Reading a nanobody interface on a LysR family transcriptional regulator

The target is a LysR family transcriptional regulator from Pseudomonadota, and the sequence shown may be only one domain of it: MDRFLSIEAFVRVAETRSFAEAARQLGVTNSVVTHRVQQLERFIEAPLFHRSTRHVRLSEVGETYYKQCAEAVCMLTDLTAPMRG
The binder is a nanobody, numbered sequentially along its chain, and it starts as: QVQLQESGGGLVQAGGSLRLSCAASGRTSDIVATGWFRQAPGKEREFVAAIYKATGSPKYVDSVKGRFTISRDNSKNTVYLEMNSLKPEDTAVYYCGALLSVDRPPDDPRYINYWGQGTQVTVSS

Folding the sequences together gives this model.
């Protein structure tokens, strides 16, 4: 399922404001992070980041989508966390 | 409309440990990241550590890396700062702050939307 990986990549890029730092945190290459974000943008039919800025900035759709994606990531992260007694 | 309440401060000897807590209430679903900041007398409030609510990704100022650990328990809407190997230079009032916008960095106090009241940490030699 590529959608979870794409959502996770998007959330990390939004938080770090850097495709490179998101790649480092996820343990993948910059191109993998870029591809995952692009797949998500194609799926929702909207850009999640401004295309023409020098700095990574969320689009208006991206800001709204982040809040929804962040809740999903939080829930899934909690479900996959090791059980600790 | 987020309220933050710090606890866990106190007096410890150098080399000791303390655990700070920051409990959030109100519209906690709006919180993107929670940070700890500190202010020594006569100094500006400086960044210590922050944690993103969704991912649990931490960020630290260099001077505390390896000694301080930030963590979160989303079920309790609480963020913790475990402070080990404390030094007299760590003496300050510690504040938690909530960031509501992902487009702003959590380590810049100018963008923090809500603050707690602060808790005193004093490290004696």
Every structure and every binding outcome described here is a computed estimate drawn from predicted interfaces, and none has been measured in the laboratory.

The first step alters two binder residues: Tyr52Ile in the second binding loop (CDR2) and Arg104Lys in the third (CDR3). How does the pair compare with the incumbent, meaning the best design so far, which here is the starting design?

It ranks far worse in the prediction, and the incumbent stays. In the incumbent, the binder's Tyr52 side chain hydrogen-bonds to the backbone of target Glu15 and packs against that residue, while Arg104 only grazes target Arg17. With both changes the model finds no placement it can trust. Isoleucine cannot form a side-chain hydrogen bond, which may matter, but the pair does not separate the two changes.

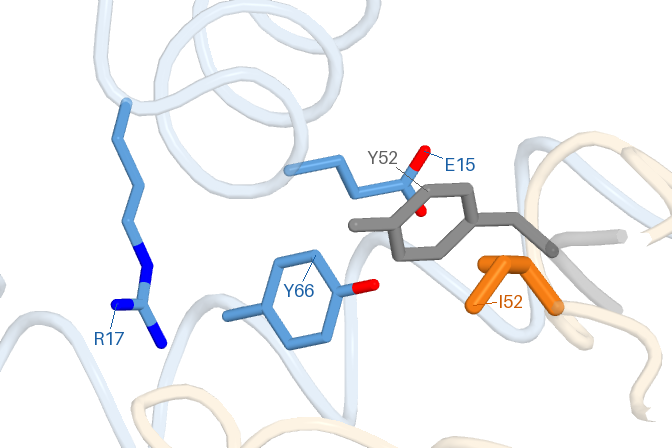
Tyr52Ile with target residues Glu15, Arg17 and Tyr66; the old side chain is gray, the new one orange and the target blue. Dashes in these pictures mark polar contacts in a single prediction; the text follows the consensus of the predictions, so the two can differ.

Next come two CDR3 changes on the same starting design, Asp103Tyr and Pro105Met. Does a large aromatic at 103, with a flexible side chain at 105, help?

The predicted effect is strongly negative, so nothing is carried forward. Before the changes, the binder's Asp103 sits close to target Glu63, two negative charges side by side, and Pro105 makes only slight contact with target Arg17. Afterwards the binding pose is no longer reliable. Removing an awkward charge is evidently not enough here, and the contacts do not show which change does the harm.

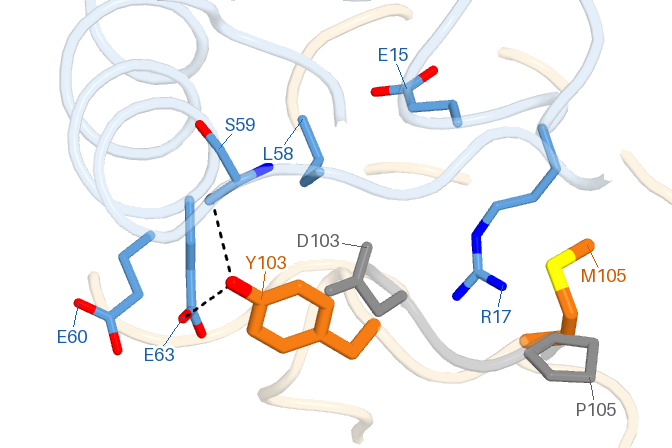
Asp103Tyr and Pro105Met, with target residues including Arg17, Leu58 and Glu63.

What if Val32Ile in the first binding loop (CDR1) is combined with Asp103Trp in CDR3?

Predicted affinity falls by a large amount, and the starting design remains the incumbent. The binder's Val32 packs against target Tyr66, and Asp103 again faces the like charge of Glu63. Neither replacement has a dependable contact to report, because the modelled complex loses its clear arrangement. Both new side chains are larger than the old ones, so crowding is a possible reason, though the two cannot be told apart.

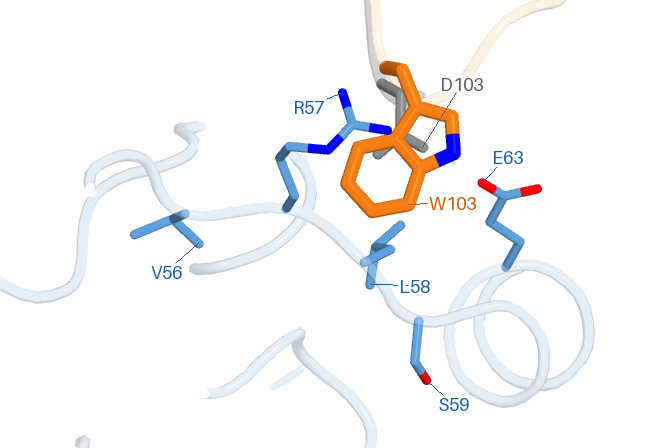
Asp103Trp laid onto the earlier design's pose, with target residues including Arg57, Leu58 and Glu63.

Two CDR2 neighbors change together in the next step: Tyr52Gly removes a side chain and Ala54Ile enlarges one. Where does the result rank?

Far below the incumbent, according to the prediction, and the pair is dropped. Tyr52 had supplied the hydrogen bond to the backbone of target Glu15 along with packing on that residue, and Ala54 had packed against target Ala70. No trustworthy pose survives. Glycine has no side chain to replace what tyrosine did, which probably contributes, but the added bulk at 54 could also be at fault.

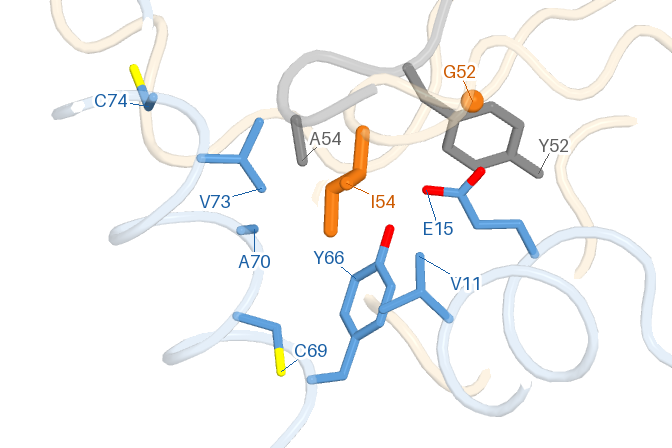
Ala54Ile and Tyr52Gly, with target residues including Glu15, Ala70 and Cys74.

Tyr52Gly returns, this time with Asp103Ile in CDR3. Does a greasy side chain at 103 make up for the missing tyrosine?

It does not: the pair ranks much worse, and the incumbent is unchanged. The tyrosine's contacts with target Glu15 are given up, and the isoleucine that replaces Asp103 near Glu63 gains no dependable contact in return. The likely reason is again the loss of the tyrosine side chain, although isoleucine is not cleared of blame.

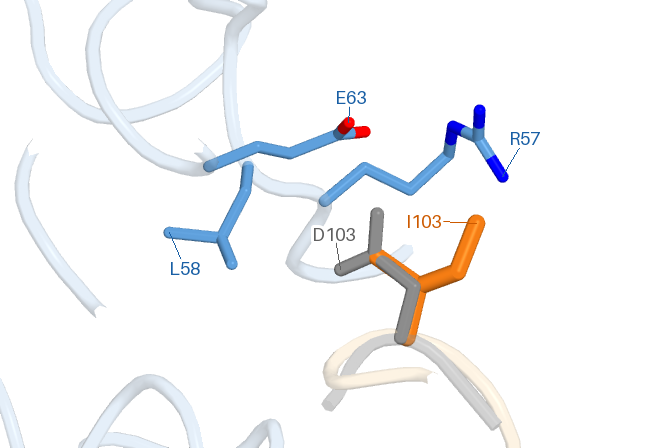
Asp103Ile laid onto the earlier design's pose, with target residues Arg57, Leu58 and Glu63.

Now the starting design receives Lys53Trp in CDR2 and Asp103Asn in CDR3. Is this pair an improvement?

Yes, the predicted effect is positive, and both changes are carried forward into a new incumbent. Trp53 does no more than Lys53 did, just brushing target Cys74. Position 103 looks very different: where aspartate only faced Glu63 as a like charge, Asn103 packs on target Arg57, Leu58 and Glu63, and its side chain hydrogen-bonds to the backbone of Leu58 and to Glu63. A neutral polar side chain plausibly suits this spot better than a negative one, yet the pair was never split, so the credit stays shared.

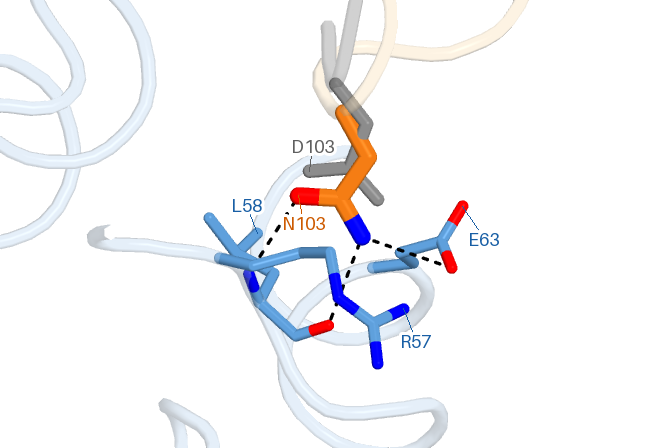
Asp103Asn with target residues Arg57, Leu58 and Glu63.

On this new incumbent, CDR2 takes Trp53Tyr and Ala54Glu. Can the loop hold a negative charge at 54?

Not in this combination, which ranks far worse and is discarded. Trp53 had little contact to lose, only a light touch on target Cys74. Ala54, by contrast, packs on target Ala70, and a larger, charged side chain seems a poor match for that small nonpolar neighbor. The model gives no reliable pose for the pair, so this remains an inference.

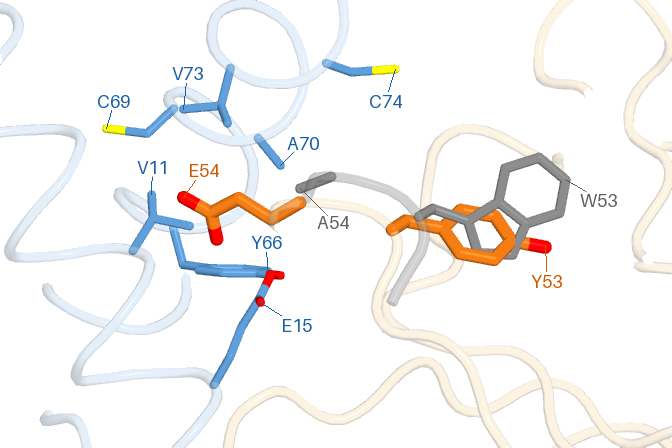
Ala54Glu and Trp53Tyr laid onto the earlier design's pose, with target residues including Ala70, Val73 and Cys74.

Would a positive charge at 52 be drawn to the acidic Glu15? The next step tests Tyr52Lys in CDR2 alongside Ser101Thr in CDR3.

Predicted affinity falls sharply, and the incumbent keeps its place. Lysine carries the charge opposite to that of target Glu15, but it lacks the aromatic ring that packed there, and no settled interface appears in the model. Ser101 had made only marginal contact with target Glu63, and threonine is a modest change, but its share in the loss is not isolated.

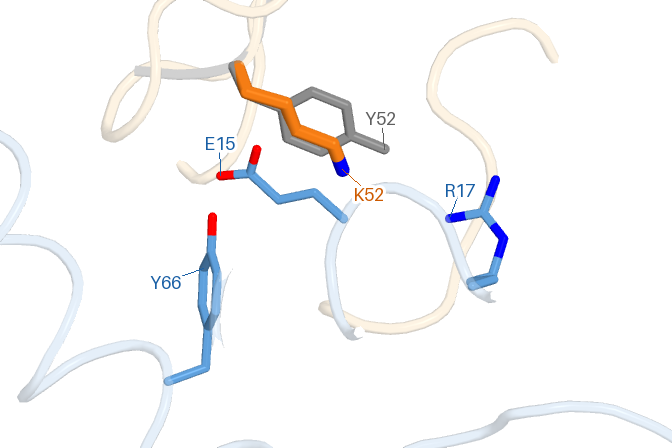
Tyr52Lys laid onto the earlier design's pose, with target residues Glu15, Arg17 and Tyr66.

Tyr52Phe comes next, alone. It keeps the ring and removes only the hydroxyl group. Is the ring enough?

By the prediction it is not: the variant ranks far worse, and the tyrosine stays. Because this is a single change, the result belongs to position 52. Phenylalanine can still offer an aromatic face to target Glu15, but it cannot make the side-chain hydrogen bond to that residue's backbone. Losing that bond is the simplest explanation for the model no longer finding a firm pose.

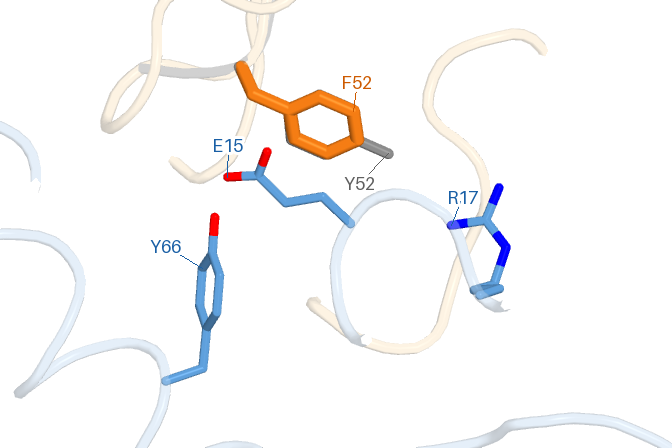
Tyr52Phe laid onto the earlier design's pose, with target residues Glu15, Arg17 and Tyr66.

Then the reverse: Tyr52Asn, also alone, offers a polar group without the ring. Does polarity suffice?

The predicted effect is again negative by a wide margin, and the incumbent stands. Asparagine is able to hydrogen-bond, but it is smaller than tyrosine and has no aromatic surface to pack on target Glu15. The modelled binding mode dissolves here too. Taken with the phenylalanine result, this suggests that position 52 needs both the ring and the hydroxyl.

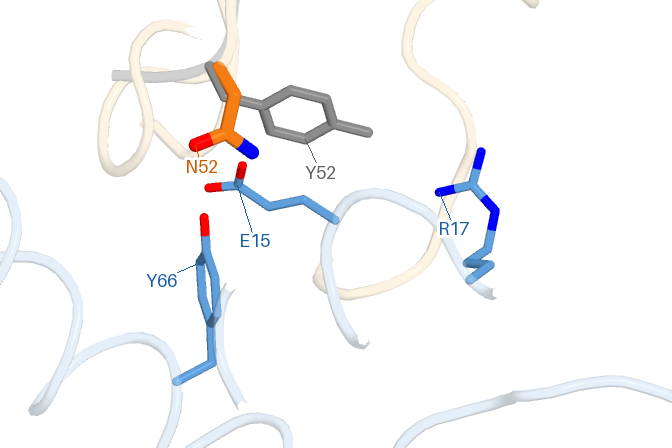
Tyr52Asn laid onto the earlier design's pose, with target residues Glu15, Arg17 and Tyr66.

The following step pairs Ser57Gly in CDR2 with Ser101Asp in CDR3. What do a lost side chain and an added negative charge do together?

This pair ranks better, and both changes join the incumbent. The contacts do not explain why. Ser57 had only skimmed target Arg12 and Glu15, and Gly57 has no lasting contact at all. Asp101 now lies close to target Glu63, a like charge that would normally count against it, and Asn103 loses its packing on Glu63 while keeping its hydrogen bond there. The gain is best recorded as unexplained and shared.

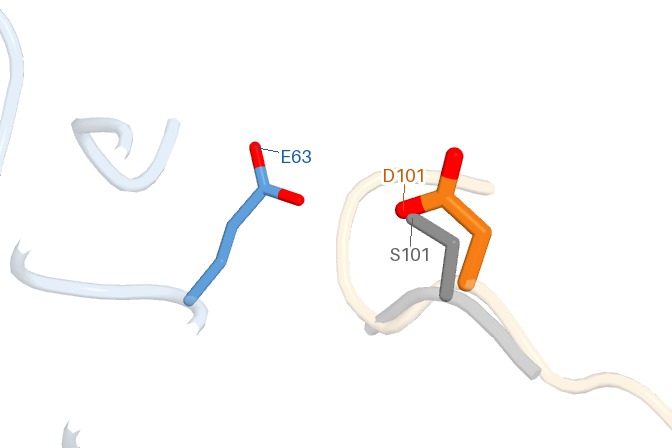
Ser101Asp with target residue Glu63.

With that incumbent in place, Tyr52Gly is tried once more, now with Asn103Asp, which restores the original residue at 103. What follows?

A steep fall in the predicted ranking, so neither change is kept. Tyr52 loses its hydrogen bond to the backbone of target Glu15 and its packing there, while Asn103 had packed on target Arg57 and Leu58 and hydrogen-bonded to Leu58's backbone and to Glu63. None of this can be read reliably in the variant. Aspartate at 103 was present in the starting design's confident pose, so the missing tyrosine is the likelier cause, but the pair does not prove it.

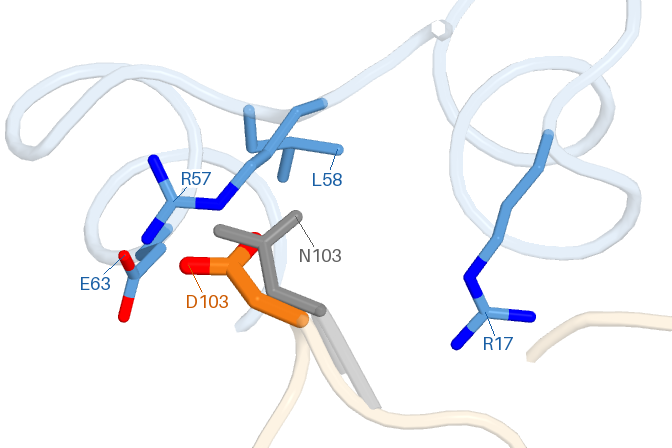
Asn103Asp laid onto the earlier design's pose, with target residues Arg17, Arg57, Leu58 and Glu63.

Leu100Glu, a single CDR3 change, swaps a greasy side chain for a negative one. Does it matter?

Hardly: the variant ranks about level with the incumbent, which is therefore retained. Leu100 had little more than a passing contact with target Lys67. In the variant, the backbone of Glu100 hydrogen-bonds to Lys67, and Val102 gains packing on target Leu58. Those additions bring no predicted benefit, a reminder that extra contacts do not guarantee a better rank.

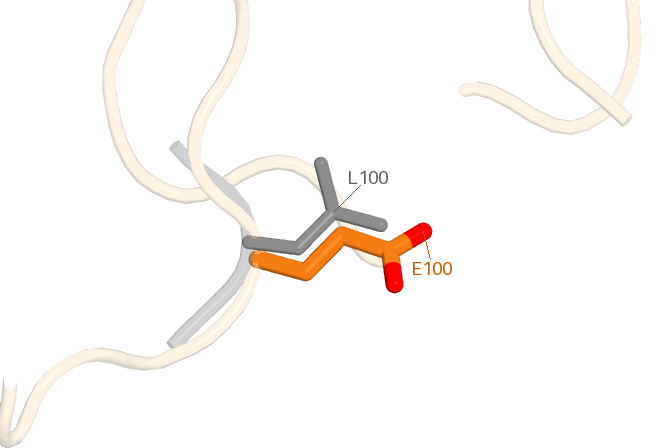
Leu100Glu; no target residue is close enough to be drawn.

Two charged residues enter CDR3 together in the next step, Val102Glu and Asn103Lys. Can the middle of this loop carry them?

The prediction says no, by a large margin, and the incumbent is unchanged. Val102 packs on target Ala14 and Tyr66, and its backbone hydrogen-bonds to Arg17. Asn103 holds its contacts with Arg57, Leu58 and Glu63. After the changes the interface cannot be placed with confidence. A charged side chain is a doubtful replacement for valine where it packs, but the two changes share the result.

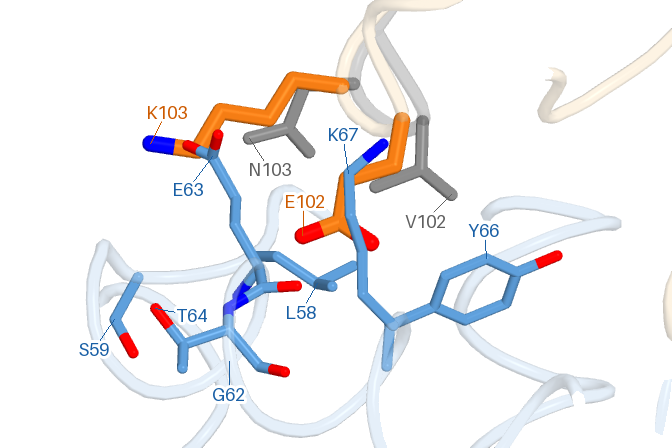
Val102Glu and Asn103Lys laid onto the earlier design's pose, with target residues including Leu58, Glu63 and Tyr66.

If charge is the concern, what about larger nonpolar residues? Ala54Ile in CDR2 is joined with Val102Phe in CDR3.

This also ranks far worse, and it is set aside. Ala54 packs on target Ala70 and shares a backbone-to-backbone hydrogen bond with Cys74, while Val102 has its packing on Ala14 and Tyr66. Both replacements stay nonpolar but add bulk, and the model loses its grip on the complex. Size is the plausible problem, at one position or both.

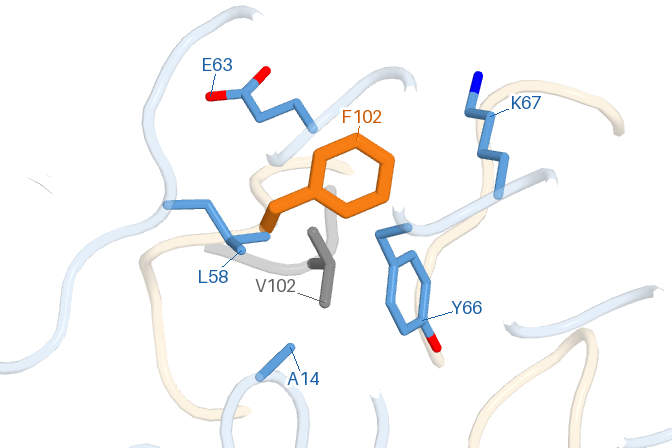
Val102Phe with target residues including Ala14, Leu58 and Tyr66.

Ile31Thr in CDR1 is made alone, at a residue with no steady target contact. Can such a change still count?

It can: predicted affinity rises, and Thr31 is carried forward. Position 31 itself has no steady contact before or after. What differs is its neighbor, the binder's Asp30, which now forms a salt bridge with target Lys67. That pairing of opposite charges may account for the gain, although how threonine brings it about is not shown.

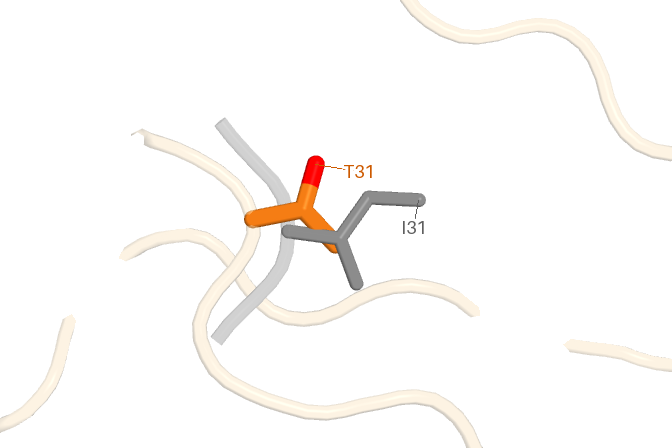
Ile31Thr; no target residue is close enough to be drawn.

Finally, Ala54Lys is tested alone in CDR2. Does a long, positively charged side chain earn its place?

It ranks far worse, so Ala54 stays. This time the new contacts can be read. Lys54 packs on target Ala70 and Cys74 and gains a salt bridge with Glu71. Against that, position 54 loses its packing on Val73 and its backbone hydrogen bond with Cys74. Elsewhere in the binder, Asp30 loses its salt bridge with Lys67, Arg72 loses its own with Asp78, and Thr55 no longer packs on Arg12. One new charge pair seems a poor trade for so much disruption.

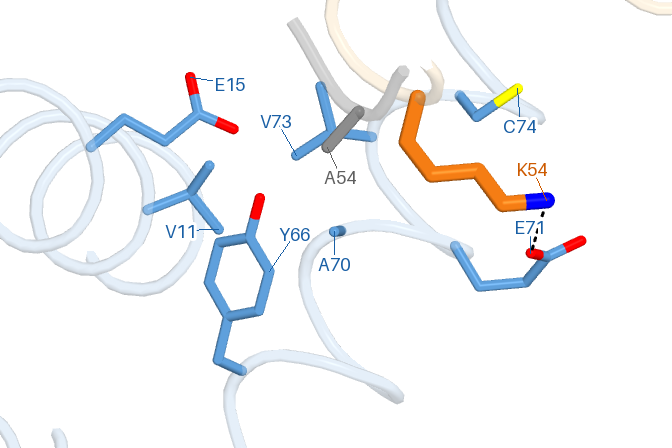
Ala54Lys with target residues including Ala70, Glu71 and Cys74.

The overall best is therefore the incumbent from the Ile31Thr step, which carries Ile31Thr, Lys53Trp, Ser57Gly, Ser101Asp and Asp103Asn and is predicted to rank far better than the start: QVQLQESGGGLVQAGGSLRLSCAASGRTSDTVATGWFRQAPGKEREFVAAIYWATGGPKYVDSVKGRFTISRDNSKNTVYLEMNSLKPEDTAVYYCGALLDVNRPPDDPRYINYWGQGTQVTVSS

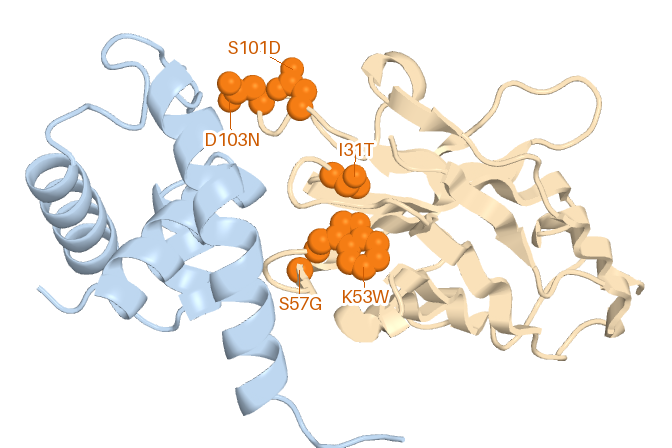
The whole final complex, with the target pale blue, the binder pale orange and the side chains that differ from the start shown as orange spheres.

What does this target want from a binder? Above all, the predictions favor tyrosine at 52, where the side chain both packs on Glu15 and hydrogen-bonds to its backbone. Phenylalanine and asparagine each fail there alone, and isoleucine, glycine and lysine fail in pairs. At 54 they favor a small residue: alanine fits beside Ala70 and Val73, lysine fails alone, and isoleucine and glutamate fail in company.

In CDR3, the predictions favor a modest nonpolar side chain at 102, packed on Ala14 and Tyr66, though glutamate and phenylalanine were tried only in pairs. At 103 they lean toward asparagine, which reaches Arg57, Leu58 and Glu63; bulky, greasy or positively charged replacements appear only in losing pairs. Val32 on Tyr66 and Thr55 on Arg12 and Glu15 complete the core, and they are best left alone for want of better evidence.

Charge works where it finds its opposite, as with Asp30 on Lys67 and Arg72 on Asp78. Asp101 near Glu63 is a caution against applying that rule too strictly, since it arrived in a winning pair. Position 100 appears tolerant. What the predictions advise against is trading the Tyr52 anchor for anything else, or crowding the small space at 54.